An arginine on a helix near the end of the target chain gives this binding site its character. A glutamate lies just three positions further along, so a binder arriving here meets both charges almost at once. Around the pair are greasy leucines, a strand with exposed backbone, and a second arginine in a loop. The target is UPF0235 protein I41_22830, from Pirellulales, and the sequence shown may be only one domain of it. The binder is a nanobody, numbered sequentially along its chain rather than by an antibody scheme. Every structure and outcome here is computed, not measured, and may not reflect real binding.

Target sequence: MTPLESHPQGAVIRVKARPGARRNALAGHHDGALRVDVTAAPEKGKANDAIIVLLAKSFGIAKSSIELISSPANPQKRFLLAGVDLAAVEKRLSELL

Starting nanobody, the first parent sequence: QVQLQESGGGLVQAGGSLRLSCAASGRTSSINLMAWFRQTPGKEREFVAAIIWNLDILLYADSVKGRLTISRGNAKNTVSLQMNVLKPDDTAVYYCAASRNDYVKNIDYWGQGTQVTVSS

Structure prediction before any mutation:
Amino acid sequence: MTPLESHPQGAVIRVKARPGARRNALAGHHDGALRVDVTAAPEKGKANDAIIVLLAKSFGIAKSSIELISSPANPQKRFLLAGVDLAAVEKRLSELL
Amino acid sequence: QVQLQESGGGLVQAGGSLRLSCAASGRTSSINLMAWFRQTPGKEREFVAAIIWNLDILLYADSVKGRLTISRGNAKNTVSLQMNVLKPDDTAVYYCAASRNDYVKNIDYWGQGTQVTVSS
């Protein structure tokens, strides 16, 4: 099951985060979400900002195009990738995994 | 032309650890991805982990679950695979791989493989 879904403004990616990791990583799929390791602390905001940076690098899009749209404390995080073509980001994710 | 040389394989008891290393030589300036795959008899090679050099991103297969960790080695164009809490199911030939692209499904160069055997 893909962690990506269509959105009127682009696409949404579901993320399961592991903050406080030793390295930033894309660590496969889990329960329909992309597992993401970030070195940033688990405190609200810091981990979310680090995830945005990692997603921006992974998909080659601007950090400003990525917005957390689920509640900040929700462990099942949803990020809007604004202005993207869903098929293009699906293709890119398949190249990385 | 690129050559990949693995080292560090061997026999280990379940619960133990091993560290695999791979060094790339030859025309390495074009390499953008280095990775570990593994293969058990009768199955296709299975992706384990990768580094994408130009993005400084680590990738892990769904099945790895944190026990197998890829890292840059001490020397240029070297990667390591730290293998902890090993299980008999981890028994396989482990291959180093490299690519000019960032696609784990399009590998340009393969090492000869190193056997890892985990006894119960």

The helix arginine is target R92, and its acidic neighbor is target E95. In the starting model, binder D102 in CDR3 forms a salt bridge with R92 while sitting uncomfortably close to E95, and binder Y103 rests against E95. CDR2 covers the other side of the site. There, binder I57 lies against target L54, K57 and S58, L58 covers R23 and A25, and L59 touches L26 and L96. The backbones of binder L58 and Y60 hydrogen-bond to the target strand at L26 and G28, and the backbone of binder L55 hydrogen-bonds to target K57. From here, each mutant is compared with the parent sequence, which is the best design so far.

The first mutant is V104T, in CDR3. Under this replacement, interaction with the target is predicted to be strongly favoured, and T104 enters the parent sequence. V104 makes only slight contact with target E95 and L97. In its place, T104 pairs backbone to backbone with E95, and its side chain also hydrogen-bonds to the E95 backbone. Next door, the side chain of binder K105 gains a hydrogen bond to the backbone of L97. The likely reason is polarity: threonine brings a hydroxyl to exposed backbone that valine cannot hydrogen-bond through its side chain.

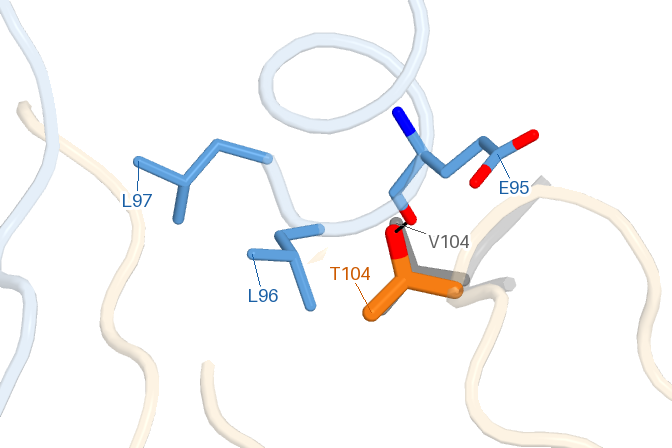
V104T on the binder, with the old side chain in gray, the new one in orange and target residues E95, L96 and L97 in blue. Dashes in these pictures mark polar contacts in a single prediction; only those that persist from model to model count as bonds in the text.

The next mutant is T104S, at the same position. It is predicted to bind the target far less avidly than the parent sequence, so T104 stays. The parent's threonine holds E95 through both backbone and side chain, whereas the model finds no dependable placement for the serine version. Serine keeps the hydroxyl, so polarity alone does not explain the loss. What it lacks is threonine's methyl group, which may matter here, though the contacts do not show how.

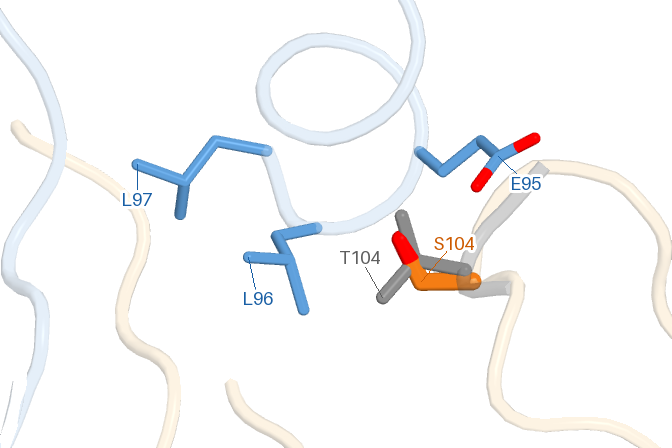
T104S on the binder, beside target residues E95, L96 and L97.

I57N moves to CDR2. This replacement within the binding region is predicted to disfavor binding to the target strongly, and it is not kept. In the parent sequence, I57 lies against target L54, K57 and S58. With asparagine there, the predicted complex is too uncertain for its contacts to be read. A plausible reason is that a polar amide is a poor substitute for a greasy side chain beside L54.

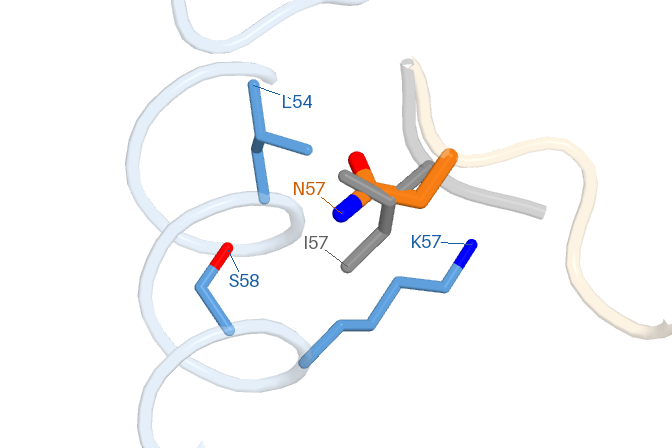
I57N on the binder, laid onto the parent's pose, with target residues L54, K57 and S58.

D56W changes the neighboring CDR2 position. The replacement is expected to leave a much weaker binder, and D56 remains. In the parent sequence, D56 forms a salt bridge with target R23, the arginine in the loop. The tryptophan mutant has no reliable predicted arrangement against the target. Tryptophan is large and carries no charge, so the simplest inference is that R23 loses its acidic partner.

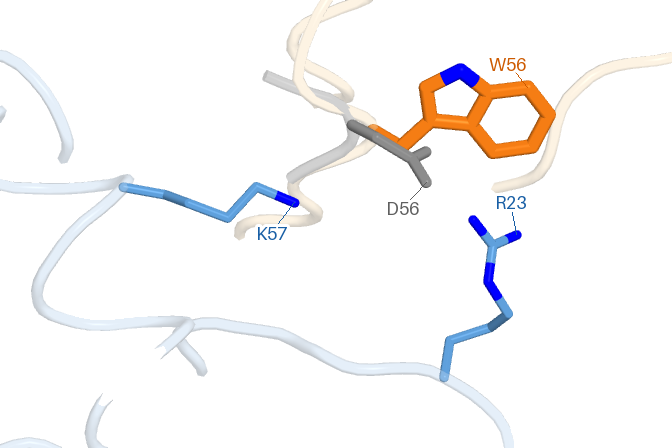
D56W on the binder, laid onto the parent's pose, with target residues R23 and K57.

D56W/L58F/K105F combines that tryptophan with two phenylalanines. Under this mutant, interaction with the target is predicted to be strongly disfavoured, and the parent sequence is unchanged. Three different contacts are at stake: the D56 salt bridge with R23, the cover L58 gives R23 and A25 along with its backbone pairing to L26, and the side-chain hydrogen bonds from K105 to the backbones of target S94 and L97. None can be placed with confidence in the mutant. D56W alone already brings a large predicted loss, so the separate effects of L58F and K105F stay unknown.

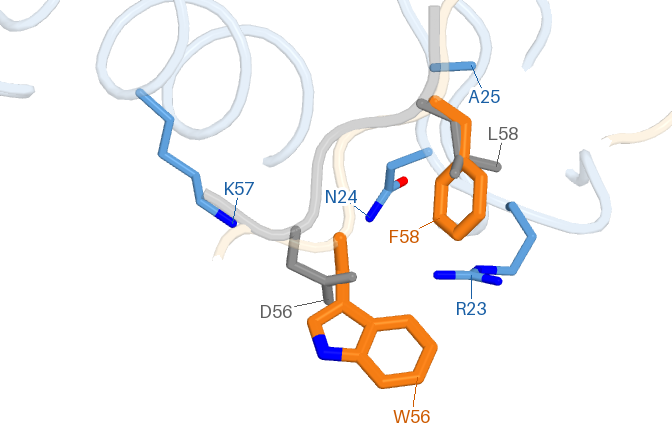
D56W and L58F on the binder, laid onto the parent's pose, with target residues R23, N24, A25 and K57.

I52L is a quieter exchange in CDR2. The mutant is likely to bind the target about as well as the parent sequence, and it is not carried forward. I52 has only a light contact with target L96, and L52 has much the same. Elsewhere, binder R72 no longer sits near the like-charged target R23, but this brings no predicted gain. Isoleucine and leucine are similar in size and equally greasy, which fits the lack of effect.

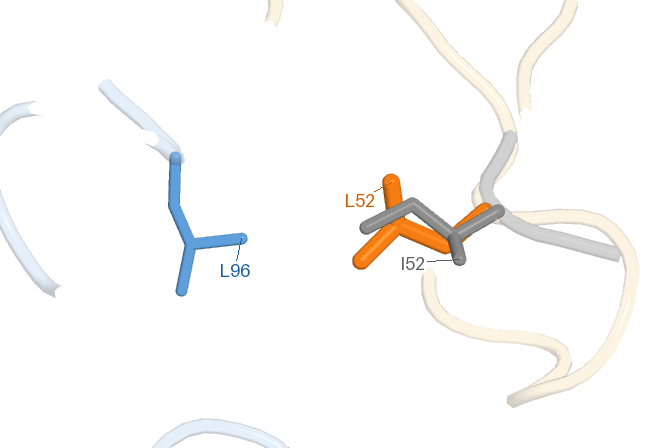
I52L on the binder, beside target residue L96.

L59G strips a CDR2 side chain down to a hydrogen. This replacement is predicted to have a strongly unfavorable influence on binding, so L59 stays. The parent's leucine touches target L26 and L96, bridging the strand and the helix. Without it, the model no longer gives a trustworthy interface. Glycine has no side chain to cover those two leucines, and that missing greasy surface is the probable cause.

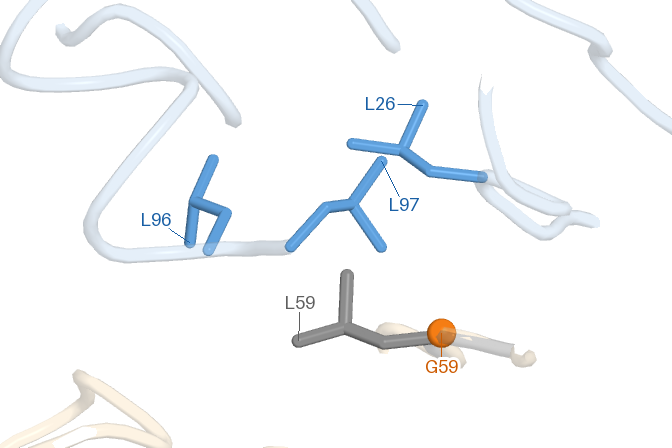
L59G on the binder, laid onto the parent's pose, with target residues L26, L96 and L97.

D56Y/I57M/T104V spans CDR2 and CDR3. It is expected to leave a much weaker binder, and none of its replacements is kept. The parent sequence has D56 paired with target R23, I57 against L54, K57 and S58, and T104 hydrogen-bonded to E95. In the mutant, all three positions lack a confident placement. Removing the acid beside R23 and the hydroxyl beside E95 could both contribute, but the combination cannot divide the blame, and I57M in particular is not judged by it.

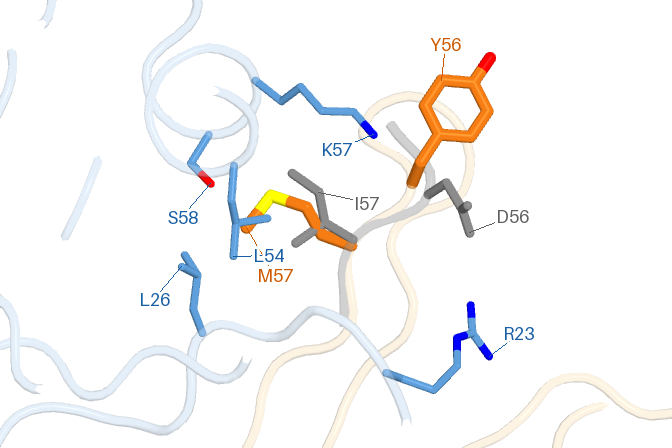
D56Y and I57M on the binder, laid onto the parent's pose, with target residues R23, L26, L54, K57 and S58.

L55Y sits at the tip of CDR2. Under this mutant, interaction with the target is predicted to be strongly disfavoured, and L55 is retained. The parent's listed contact is a hydrogen bond from the L55 backbone to target K57, which does not directly involve the leucine side chain. The tyrosine version has no settled predicted pose. The contacts therefore do not explain the result, although tyrosine's greater bulk may disturb the loop.

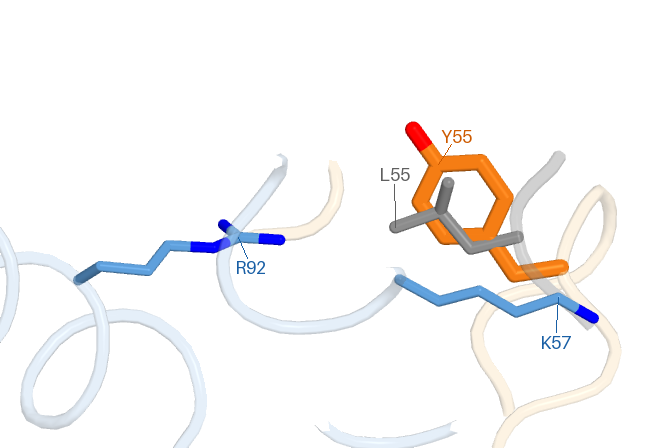
L55Y on the binder, beside target residues K57 and R92.

L55D/I57Y/T104R again touches both loops. The mutant is likely to bind the target far less avidly than the parent sequence, which carries on unaltered. The contacts in question are the L55 backbone bond to target K57, the I57 contact with L54, K57 and S58, and the T104 hydrogen bonds to E95. No confident interface remains from which to trace them. Arginine is much larger than threonine and may crowd the site at 104, but three simultaneous changes leave that unproven.

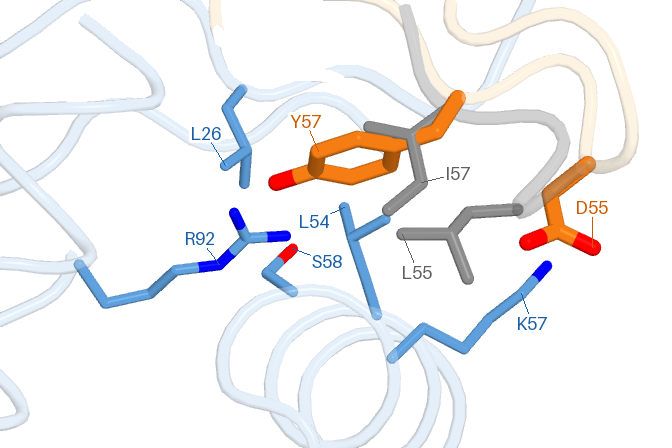
L55D and I57Y on the binder, laid onto the parent's pose, with target residues L26, L54, K57, S58 and R92.

L58P/D102L/Y103V pairs one CDR2 change with two in CDR3. Together, these replacements are predicted to disfavor binding to the target strongly, and they are dropped. In the parent sequence, L58 covers target R23 and A25 and pairs by backbone with L26, D102 forms the salt bridge with R92, and Y103 lies against E95. The mutant's arrangement is not reliably modelled. Two losses are plausible: proline has no backbone N–H to offer, and leucine has no charge for R92. Their shares cannot be separated.

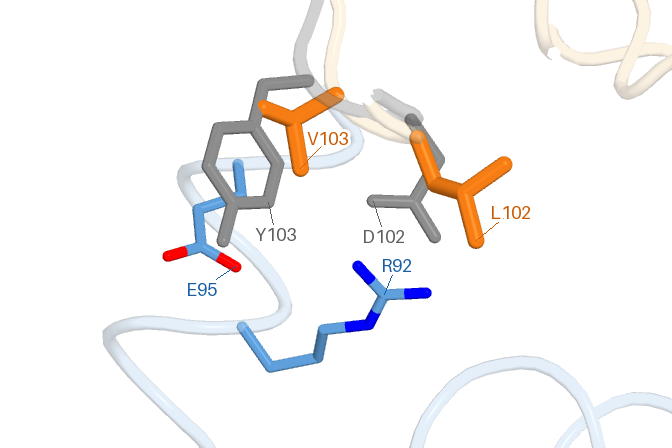
D102L and Y103V on the binder, laid onto the parent's pose, with target residues R92 and E95.

S29D/I57V/Y103N reaches all three CDRs. It is expected to leave a much stronger binder, and all three replacements enter the parent sequence. Position 29, in CDR1, has no steady target contact before or after. V57 keeps its touch on target L54 but gives up K57 and S58, while N103 still rests against E95. In the framework, binder D62 exchanges a salt bridge with target R35 for contact with G28 and hydrogen bonds to H29. The smaller side chains may ease the fit, but this mutant does not show which replacement deserves the credit.

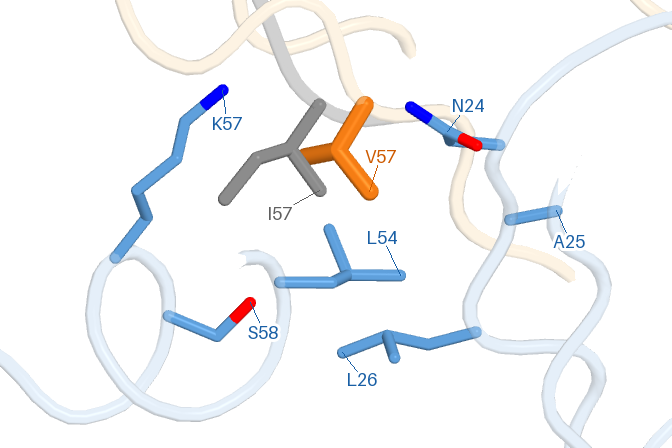
I57V on the binder, from the mutant S29D/I57V/Y103N, beside target residues N24, A25, L26, L54, K57 and S58.

L55Q/L58S/L59M alters three CDR2 leucines. Under this mutant, interaction with the target is predicted to be strongly disfavoured, and the leucines stay. In the parent sequence, L55 touches target K57 as well as bonding to it by backbone, L58 covers R23 and A25 and pairs with the backbones of N24 and L26, and L59 meets L26 and L96. The mutant offers no dependable view of these contacts. Glutamine and serine are polar where the parent is greasy, a likely handicap, though the individual effects are not isolated.

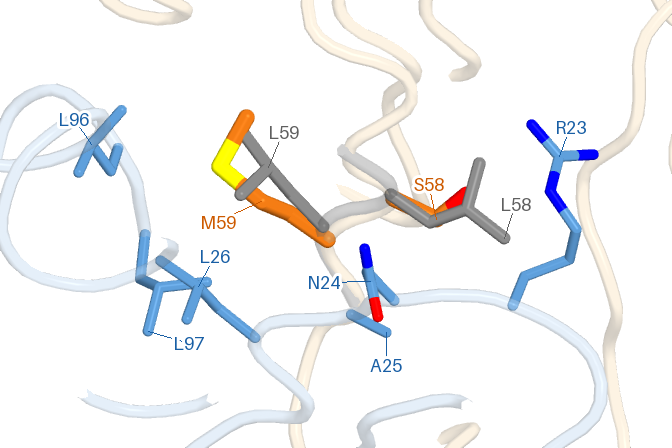
L58S and L59M on the binder, laid onto the parent's pose, with target residues R23, N24, A25, L26, L96 and L97.

D102E lengthens the CDR3 acid. The mutant is likely to bind the target more avidly than the parent sequence, a plain predicted gain, and E102 is carried forward. The salt bridge with target R92 is present before and after. Around it, V57 regains contact with K57, the T104 side chain adds a hydrogen bond to the backbone of L96, and D62 returns from G28 and H29 to its salt bridge with R35. Glutamate keeps the charge that R92 calls for, and its extra length may suit the site, but the contacts do not single out one cause.

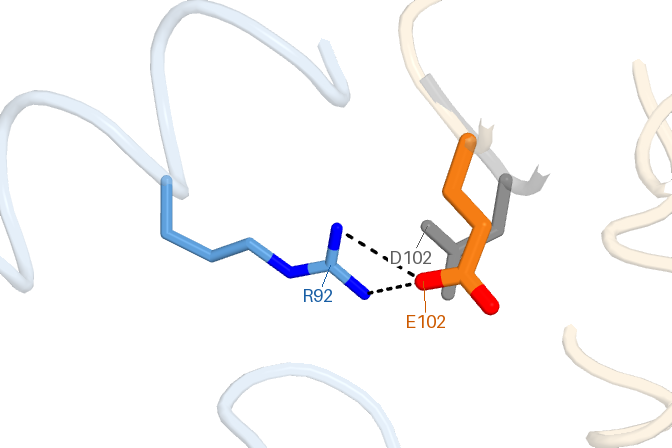
D102E on the binder, beside target residue R92.

N103Y restores the original tyrosine while leaving the rest of the parent sequence alone. This replacement is predicted to disfavor binding to the target strongly, so N103 stays. Both side chains rest against target E95, but with tyrosine the T104 side chain loses its hydrogen bond to the backbone of L96. A compact, polar amide probably suits the spot beside this acid better than a bulky aromatic ring. The comparison also isolates position 103: in this background, asparagine is clearly the favored choice.

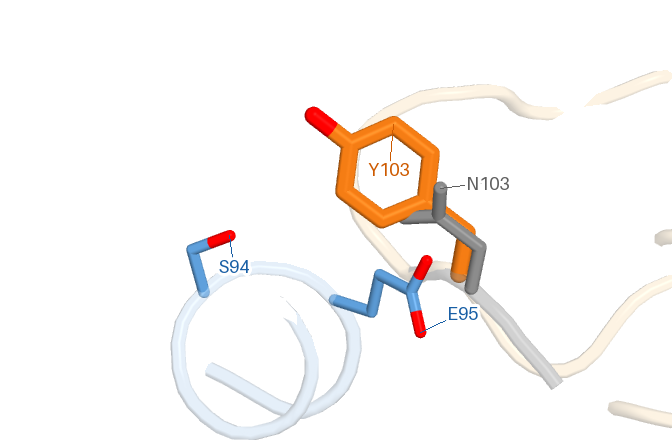
N103Y on the binder, beside target residues S94 and E95.

R100E reverses a charge in CDR3. The replacement is expected to leave an equally good binder, and it is not adopted. Neither R100 nor E100 has a steady contact with the target, so even a full change of charge has little to act on. Binder K65 moves out of range of the like-charged target R35, again with no predicted benefit.

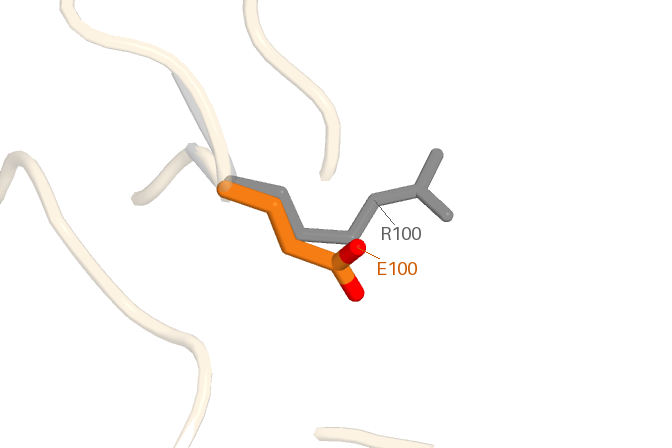
R100E on the binder, with no target residue close enough to be drawn.

I52L returns in the updated parent sequence. Under this mutant, interaction with the target is predicted to be essentially unaffected, and I52 remains. Isoleucine lightly touches target R92 and L96, while leucine settles more fully against L96. The added contact brings no predicted advantage, consistent with swapping one greasy side chain for another of similar size.

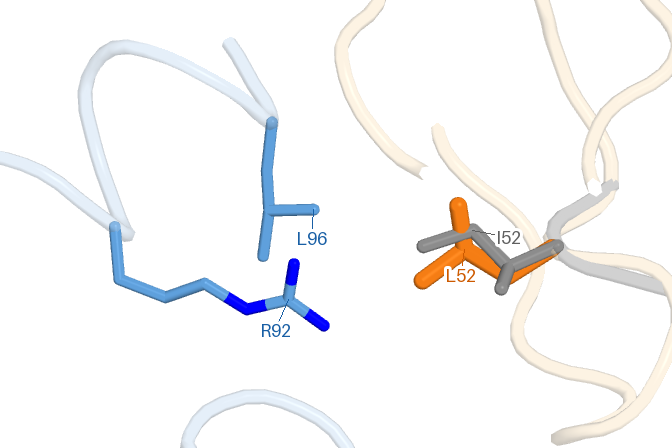
I52L on the binder, beside target residues R92 and L96.

The best design overall is therefore the parent sequence that holds D29, V57, E102, N103 and T104. It is predicted to bind far better than the starting nanobody, through a confidently modelled interface.

Final nanobody: QVQLQESGGGLVQAGGSLRLSCAASGRTDSINLMAWFRQTPGKEREFVAAIIWNLDVLLYADSVKGRLTISRGNAKNTVSLQMNVLKPDDTAVYYCAASRNENTKNIDYWGQGTQVTVSS

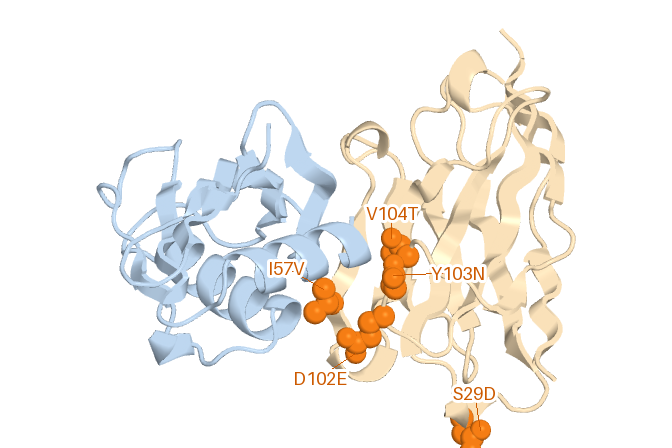
The whole final complex, with the target in pale blue, the binder in pale orange and the side chains that differ from the start as orange spheres.

For this target, the predictions favor acids opposite the two arginines. Binder position 56 should keep aspartate facing R23: tryptophan fails there even on its own, and tyrosine fails in company. Position 102 should carry an acid for R92, with glutamate preferred to aspartate. Leucine there appears only in a failed combination.

Beside E95, the predictions favor asparagine at 103 over tyrosine, and threonine at 104 over both valine and serine. Arginine at 104 is tested only alongside other changes. Lysine at 105 is worth keeping for its hydrogen bonds to the backbones of S94 and L97, although its replacement is never tested alone.

CDR2 needs greasy side chains. At 57, valine belongs to the best design, but its own contribution is not isolated. Asparagine there is clearly disfavored, while methionine and tyrosine fail only in combinations. Leucine at 59 covers L26 and L96, and glycine is a poor substitute. Leucine at 55 is also best left alone, since tyrosine by itself is costly. At 58, leucine is the safe choice, but phenylalanine, proline and serine all fail in company, so their separate costs remain open.

Positions 52 and 100 tolerate the changes tried and offer little leverage. Framework residues Y60, which pairs with the strand backbone, and D62, which meets R35, are never varied, so keeping them is a precaution, not a tested rule. Above all, avoid removing the acids that face R23 and R92, putting polar groups against L54, or crowding E95 with a bulky ring.